# Redesigning an antibody Fv against a four-helix bundle, change by change

The target is a four-helix bundle copper-binding protein from Pseudomonas.

Target sequence: MDSRREACSRCIVACSLCITRFLLVEDGAGRGAIRRCRELCGECMETCRQMLVLMEQESRYVASYGTFCAAMCRLCAGECARHEMAECQECRKACEALARMVDRQSVDVH

Starting antibody Fv, heavy and light chains: VH: QVQLQQSGAELVKPGASVKLSCKASGYTSTGSDVNWVRQRPEQGLEWIGWISLLFGLTQYNEKFKGKATLTTDTSSSTAYMQLSRLTSEDSAVYFCARTDLYTFEEYWGQGTLVTVSA VL: DIVMTQSPATLSVTPGDRVSLSCRASQSVDRFLHWYQQKSHESPRLLIKYASFSASGIPSRFSGSGSGSDFTLSINSVEPEDVGVYYCQNTYLFTDTFGAGTKLELK

In silico complex, binder last:
Amino acid sequence: MDSRREACSRCIVACSLCITRFLLVEDGAGRGAIRRCRELCGECMETCRQMLVLMEQESRYVASYGTFCAAMCRLCAGECARHEMAECQECRKACEALARMVDRQSVDVH
Amino acid sequence: QVQLQQSGAELVKPGASVKLSCKASGYTSTGSDVNWVRQRPEQGLEWIGWISLLFGLTQYNEKFKGKATLTTDTSSSTAYMQLSRLTSEDSAVYFCARTDLYTFEEYWGQGTLVTVSA
Amino acid sequence: DIVMTQSPATLSVTPGDRVSLSCRASQSVDRFLHWYQQKSHESPRLLIKYASFSASGIPSRFSGSGSGSDFTLSINSVEPEDVGVYYCQNTYLFTDTFGAGTKLELK
């Protein structure tokens, strides 16, 4: 539980920094790949914030929402892998770590 | 252009309740948060609580638990805050703020003055 | 709860001054620290997000630095329109807390 919360927090931080870095370099027109990565990071970050709330409240939806959260993290990580920026690579790592941890927890709850 | 329109000023007696509203226009993103902030006369900003528009999940500053209740109406893109058991210490301006999910731009309402007077 | 301590409480300045406003957290908030400006009778305006990233449309004279528990908002050449109150805000893990504010005023 604590490690999953910590992984969510790291993912939120990494996504937010990735987003703010892209916003600083976007020139109003934005490139398609940059926009897509930023938008996926935003959606992933929001998903992780909701996961934290559900875990804190011990919601019965933690397991099913966790599956959705892991899927969003994998999509975000895949897009971040396409960008060489350090913030994107750290975001990729954080999202992959959270997805693996959520998947492991789902299996263990058997 | 995103605009947050808050409900008008309230003048109420001690012990009463009020329900404040915060309506977004020009904004279609789901999942954005609404935060509520209080500012008492000549005082700083106090965070009251947060509500997620996606699931209606809430988090409150412990100071405001039992005082504030946050809700939403997704059909009208409106967030609400009910304040109960009002005292003179609740006289303040109440702001709502939202962050756009995709641009991370932050938008503030104009504030609603609540005056609690005997 | 995380306590945010701002100093000084009031700062009297002359246009053109370089100033620094301090915000200290009672425990680490990583980079989930934001700076706001509030002018008289207005809503707060976001200046700096995540410790060091300028919000859209903010003049370049404003910059932020720090991480963990010690943060600074810098104005490298104060202008008369910068008069107002500056707040720091923690948003780490949904434990949002504002500092008490620093009032910036002209001499």

The structures are models and every effect is a computed estimate drawn from the predicted interface, with no experiment behind it. Residues are numbered sequentially along each chain.

## Step 1: light-chain F94T

If I had to sum up the predicted effect of light-chain F94T in a word, it'd be better, and by a wide margin. The variant becomes the current lead. Position 94 is in CDR-L3, where F94 lies against the target's R49 and V53. T94 is much smaller and rests on L52 and V53 instead. Nearby, light-chain D96 gains a salt bridge with the target's R49 and light-chain R31 reaches L17, while heavy-chain F55 loses its contact with Q50. A likely reason is that removing the bulky ring leaves R49 free to pair with an acid.

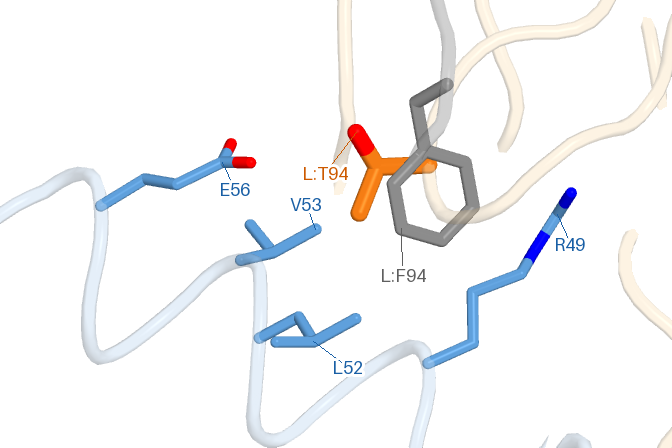
Light-chain F94T, with the old side chain in gray, the new one in orange and the target's R49, L52, V53 and E56 in blue. Throughout, dashed lines are the polar contacts of just the one model drawn; the discussion ignores those that don't recur across predictions.

## Step 2: heavy-chain F104W

In the heavy-chain F104W variant, recognition of the target is predicted to be intact, about level with the current lead, which stays in place. F104 belongs to CDR-H3 and sits on the target's I19 and R38. W104 keeps both neighbors and adds M45. One large aromatic ring replaces another, so the character of the contact probably changes little, and the extra touch on M45 brings no clear predicted gain.

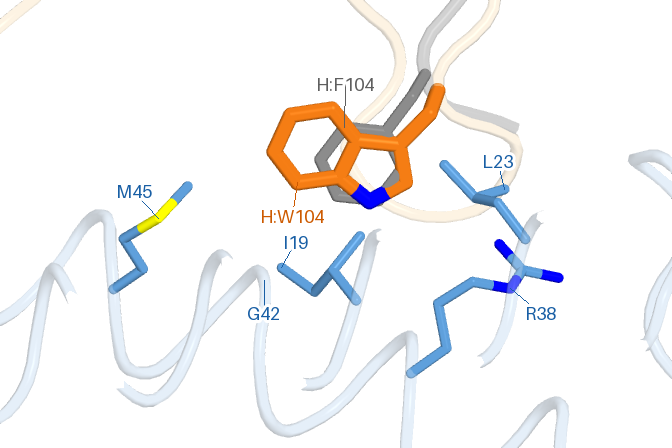
Heavy-chain F104W beside the target's I19, L23, R38, G42 and M45.

## Step 3: heavy-chain L57Y

Predicted binding verdict, L57Y in the heavy chain: much worsened. The current lead keeps L57. This CDR-H2 leucine nestles against the target's Q50 and L54, one polar neighbor and one greasy one. With Y57 the model no longer settles on a trustworthy placement, so there are no new contacts to interpret. Tyrosine is bulkier than leucine and carries a polar hydroxyl, and either property may suit the spot beside L54 poorly.

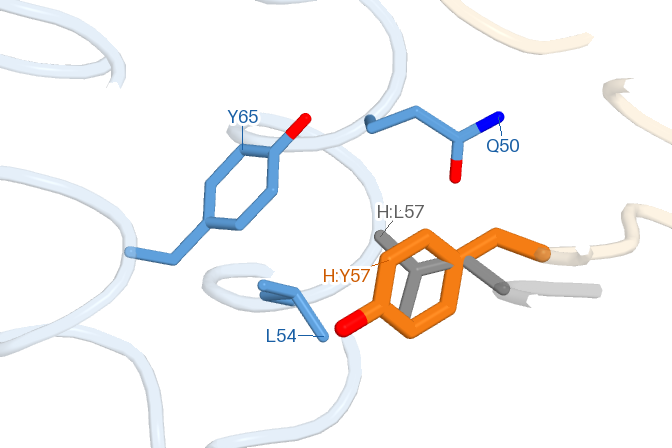
Heavy-chain L57Y beside the target's Q50, L54 and Y65.

## Step 4: light-chain Y50D + T94R

The predicted affinity of the binder for the target following light-chain Y50D + T94R, with the current lead as reference, decreases sharply. Neither change is kept. Y50, in CDR-L2, touches the target's T20, and T94, in CDR-L3, touches L52 and V53. Once both are replaced, the predicted complex loses its definition and neither new side chain has a reliable position. Two charged groups now stand where the lead makes uncharged contacts, which may be the problem, but the pair can't be split into separate effects.

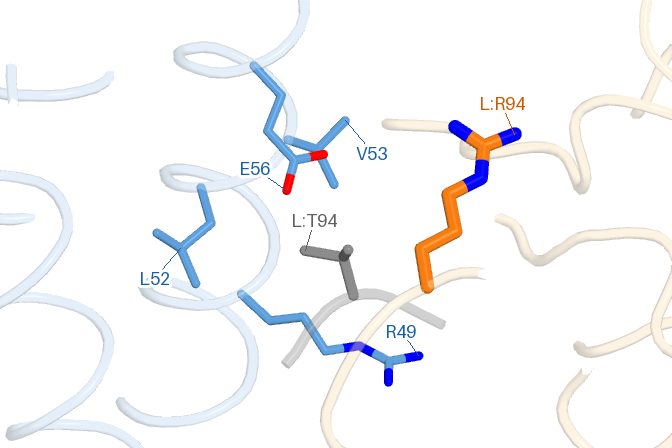
Light-chain T94R, with the variant laid onto the earlier design's pose, beside the target's R49, L52, V53 and E56.

## Step 5: light-chain K49R

Upon light-chain K49R, the complex with the target is predicted to form less readily, so the lead retains its lysine. K49 is a framework residue that only grazes the target's L23. As arginine it has no lasting contact with the target at all. The losses spread to its neighbors: light-chain F32 lets go of S16, Y50 of T20 and L93 of S9. Both side chains are positively charged, so charge alone doesn't account for the drop; arginine's larger head group may disturb the way this side of the light chain settles.

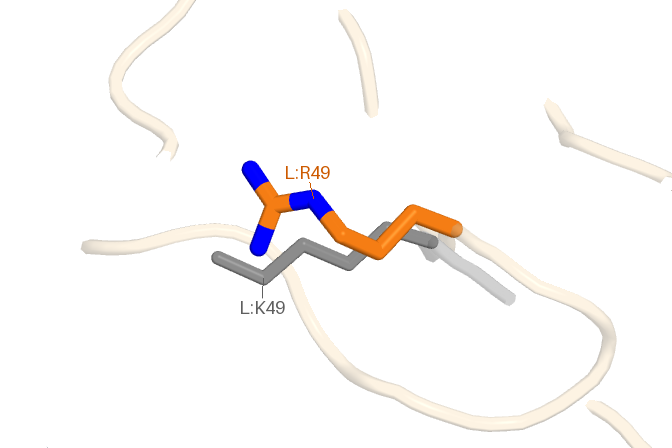
Light-chain K49R, with the old binder laid onto the new pose and no target residue close enough to be drawn.

## Step 6: heavy-chain L57Y + light-chain F53H

The binder is altered by heavy-chain L57Y + light-chain F53H. Its grip on the target is thereby greatly loosened, according to the prediction, and the lead stands. Heavy-chain L57 begins on the target's Q50 and L54; light-chain F53, in CDR-L2, begins on T20 and L24. In the double variant neither replacement can be placed with confidence. L57Y is just as damaging in the model without F53H, so this result says little about the histidine itself, though it is more polar than the phenylalanine it replaces beside L24.

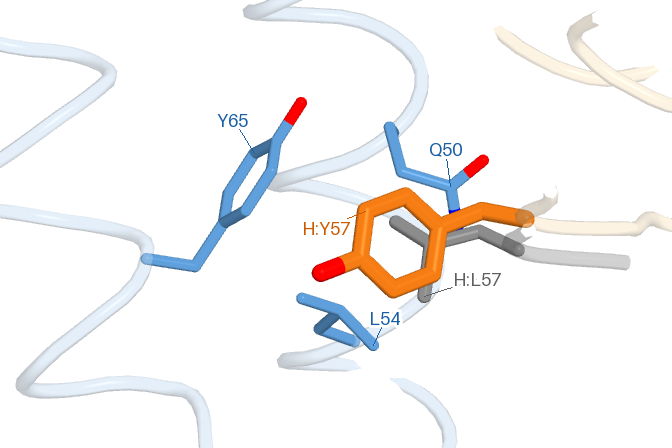
Heavy-chain L57Y, from the double variant, beside the target's Q50, L54 and Y65.

## Step 7: heavy-chain F55Y + light-chain Y50S

If I had to sum up the predicted effect of heavy-chain F55Y + light-chain Y50S in a word, it'd be worse, and heavily so. The lead is unchanged. F55, in CDR-H2, has only a marginal contact with the target's Q50, while light-chain Y50 rests on T20. The model finds no dependable arrangement for either new residue. Y50S strips away an aromatic ring and F55Y merely adds a hydroxyl, so the loss of the ring could matter more, but the two were not separated.

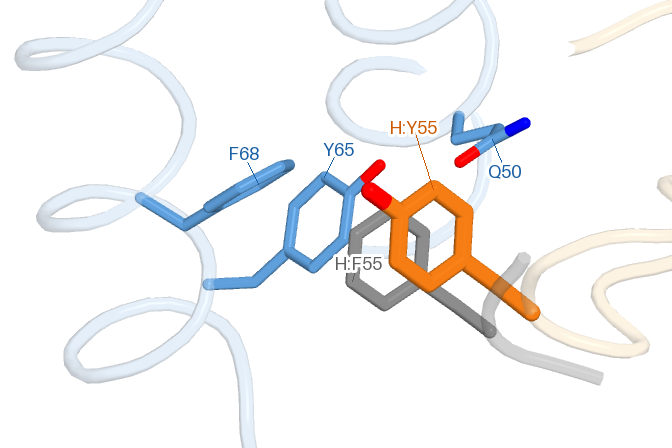
Heavy-chain F55Y beside the target's Q50, Y65 and F68.

## Step 8: heavy-chain L57I

In the heavy-chain L57I variant, recognition of the target is predicted to be far better, and I57 enters the current lead. Where L57 meets the target's Q50 and L54, I57 meets those two plus V53 and Y65. Leucine and isoleucine are equally greasy and the same size, so the difference probably lies in shape: isoleucine branches closer to the backbone and appears to fill this site more fully.

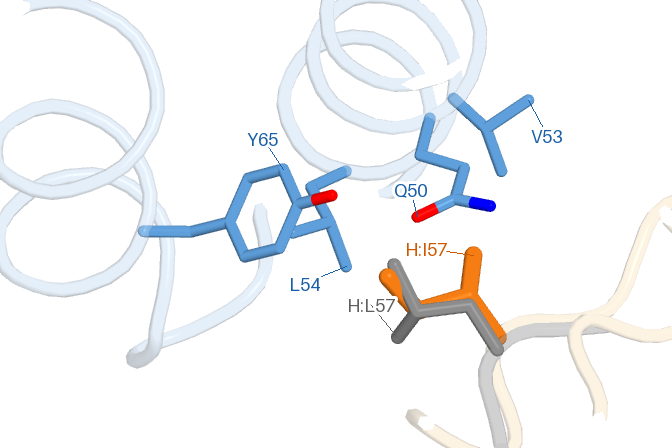
Heavy-chain L57I beside the target's Q50, V53, L54 and Y65.

## Step 9: light-chain Y50G

Predicted binding verdict, Y50G in the light chain: worsened. Y50 stays in the lead. Its contact with the target's T20 disappears, as expected when glycine leaves no side chain to make it, and neighboring light-chain F53 comes away from T20 too. This variant tests the position alone, and it suggests that the tyrosine ring earns its place, both by its own contact and perhaps by steadying F53.

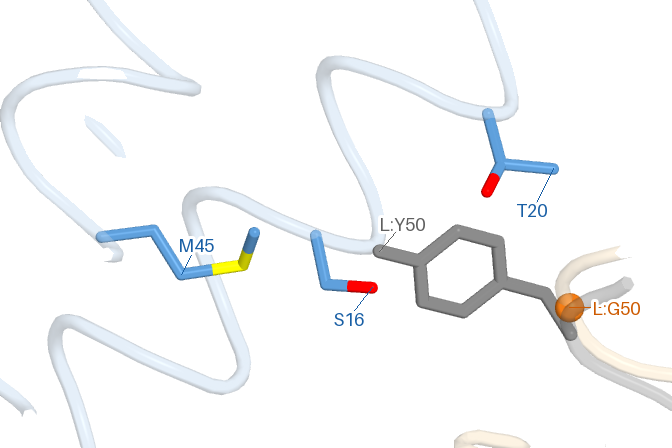
Light-chain Y50G beside the target's S16, T20 and M45.

## Step 10: heavy-chain L101Y + Y102R

The predicted affinity of the binder for the target following heavy-chain L101Y + Y102R, with the current lead as reference, increases. Both changes are carried forward. These neighbors in CDR-H3 face an acidic stretch of the target. L101 touches only E46, whereas Y101 spans G42, E43 and E46. R102 keeps its predecessor's backbone hydrogen bond to R38 and its contact with E39, but gives up Y102's contacts with E43, which heavy-chain T30 now touches. A positive charge beside E39 is a plausible help, as is the broader reach of Y101; the pair was tried only together, so the credit is shared.

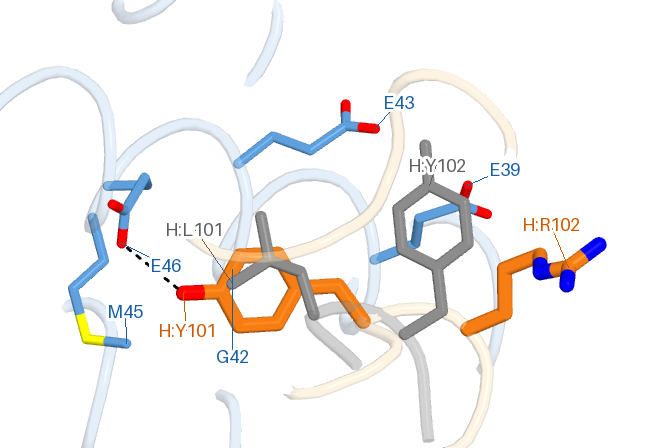
Heavy-chain L101Y and Y102R beside the target's E39, G42, E43, M45 and E46.

## Step 11: heavy-chain I57P

Upon heavy-chain I57P, the complex with the target is predicted to form less readily, and I57 remains in the lead. The isoleucine touches the target's Q50, V53, L54 and Y65; the proline keeps only L54. Heavy-chain Q59 also loses its contact with V53. Proline is nonpolar but compact and rigid, so it probably can't cover the same surface.

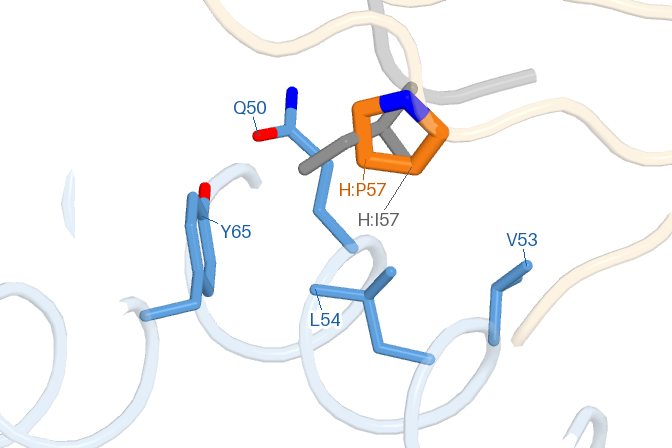
Heavy-chain I57P beside the target's Q50, V53, L54 and Y65.

## Step 12: light-chain F32W

The binder is altered by light-chain F32W. Its grip on the target is thereby loosened by a large amount in the prediction, and the lead keeps F32. This CDR-L1 residue sits among the target's I12, V13, S16 and M45, and W32 touches exactly the same four. The contacts therefore don't explain the result. Tryptophan's extra bulk may strain a site already filled by phenylalanine, but that is only a guess.

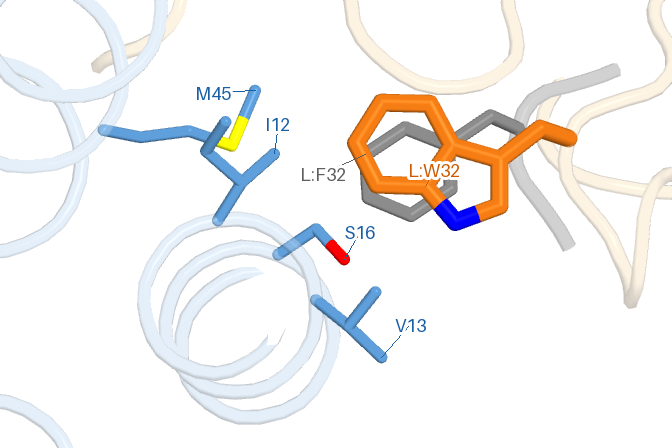
Light-chain F32W beside the target's I12, V13, S16 and M45.

## Step 13: heavy-chain T58M

If I had to sum up the predicted effect of heavy-chain T58M in a word, it'd be neutral. The lead stays as it is. Position 58, in CDR-H2, holds the target's Q57 through a hydrogen bond from the binder's backbone, and M58 preserves it. Because the side chain isn't part of that bond, swapping it plausibly costs little. Heavy-chain R102 does lose its contact with E39, with no clear predicted penalty.

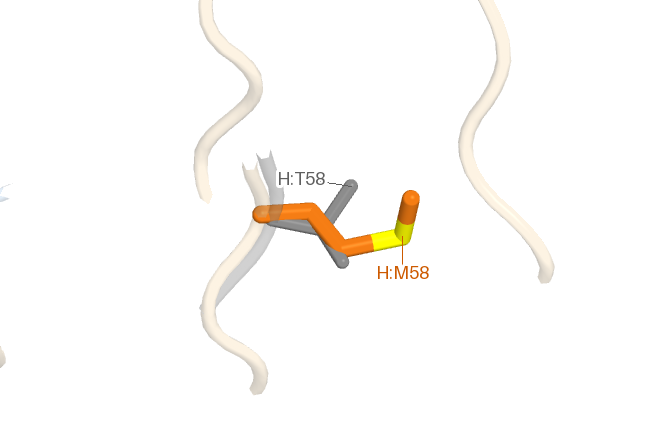
Heavy-chain T58M, with no target residue close enough to be drawn.

## Step 14: heavy-chain W50H + light-chain Y50Q

In the heavy-chain W50H + light-chain Y50Q variant, recognition of the target is predicted to be far poorer, so both changes are dropped. Heavy-chain W50, in CDR-H2, covers the target's R49, Q50 and V53, and light-chain Y50 touches T20. Neither H50 nor Q50 on the binder gets a believable position. Both replacements are smaller or more polar than the aromatic residues they displace, which probably weakens the packing, though the share owed to each is unknown.

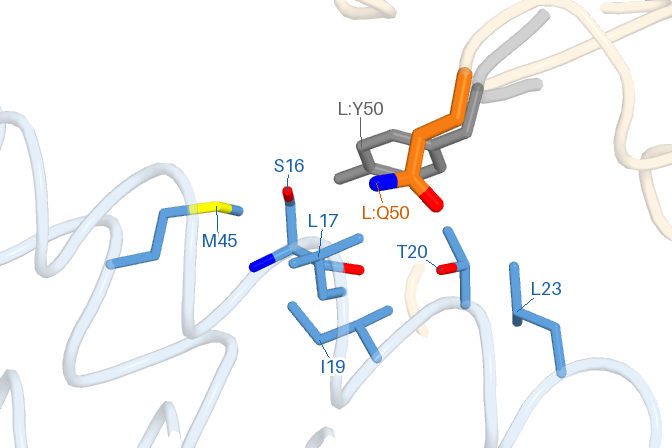
Light-chain Y50Q, with the variant laid onto the earlier design's pose, beside the target's S16, L17, I19, T20, L23 and M45.

## Step 15: light-chain Y92W

Predicted binding verdict, Y92W in the light chain: steady. The lead keeps Y92. This CDR-L3 residue only brushes the target's V13, and W92 makes a fuller contact with it. Tryptophan offers more surface to a greasy neighbor, yet one firmer touch at this spot doesn't produce a clear predicted gain.

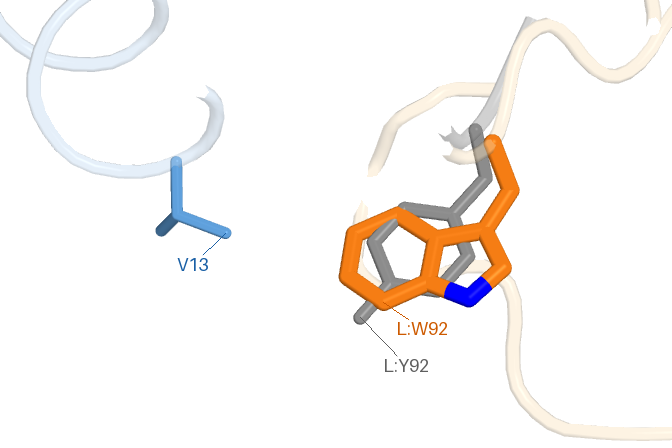
Light-chain Y92W beside the target's V13.

## Step 16: heavy-chain D33S

The predicted affinity of the binder for the target following heavy-chain D33S, with the current lead as reference, is maintained, and D33 is kept. In CDR-H1, D33 hydrogen-bonds to the target's Q50 and, through its backbone, to E46, even though its negative charge lies close to that glutamate. S33 removes the like charge and still hydrogen-bonds to E46, but loses the bond to Q50. Elsewhere, heavy-chain Y27 gains E39 as T30 loses E43. Relief of repulsion and loss of bonding may roughly cancel.

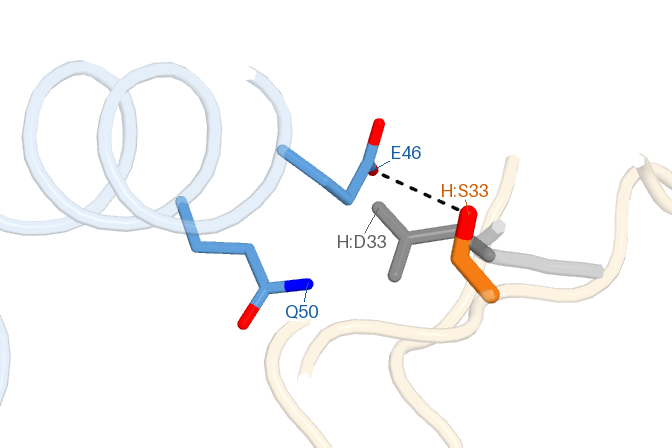
Heavy-chain D33S beside the target's E46 and Q50.

## The best design

The overall best carries heavy-chain L57I, L101Y and Y102R with light-chain F94T, and is predicted to bind far better than the start.

Best design, heavy and light chains: VH: QVQLQQSGAELVKPGASVKLSCKASGYTSTGSDVNWVRQRPEQGLEWIGWISLLFGITQYNEKFKGKATLTTDTSSSTAYMQLSRLTSEDSAVYFCARTDYRTFEEYWGQGTLVTVSA VL: DIVMTQSPATLSVTPGDRVSLSCRASQSVDRFLHWYQQKSHESPRLLIKYASFSASGIPSRFSGSGSGSDFTLSINSVEPEDVGVYYCQNTYLTTDTFGAGTKLELK

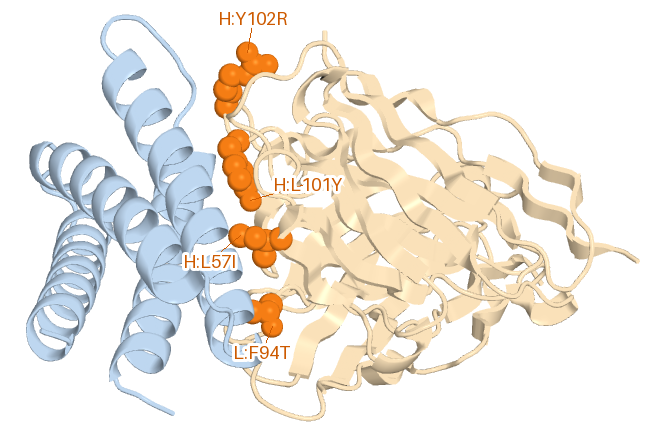
The whole complex, with the target in pale blue, the binder in pale orange and the side chains that differ from the start as orange spheres.

## What this target wants from a binder

The predictions favor a mostly greasy and aromatic surface, with charge placed sparingly. At heavy-chain 57, against Q50, V53, L54 and Y65, they favor isoleucine over leucine, and disfavor proline and especially tyrosine. Heavy-chain W50 covers R49, Q50 and V53 and looks worth keeping, though its only replacement came with a second change.

On the light chain, position 50 favors tyrosine against T20: glycine alone weakens the prediction, and aspartate, serine and glutamine each appear in poor pairs. F32 suits its pocket of I12, V13, S16 and M45 better than tryptophan does. Position 94 favors a small threonine over phenylalanine, while arginine there is doubtful, having been tried only alongside Y50D. K49 is best left as lysine.

Charge matters around the target's acidic E39, E43 and E46, where tyrosine at heavy-chain 101 and arginine at 102 help as a pair. The target's R49 favors an acid, supplied by light-chain D96. Heavy-chain 33, 58 and 104 and light-chain 92 tolerate the single changes tried, so they offer room to vary but little evident gain.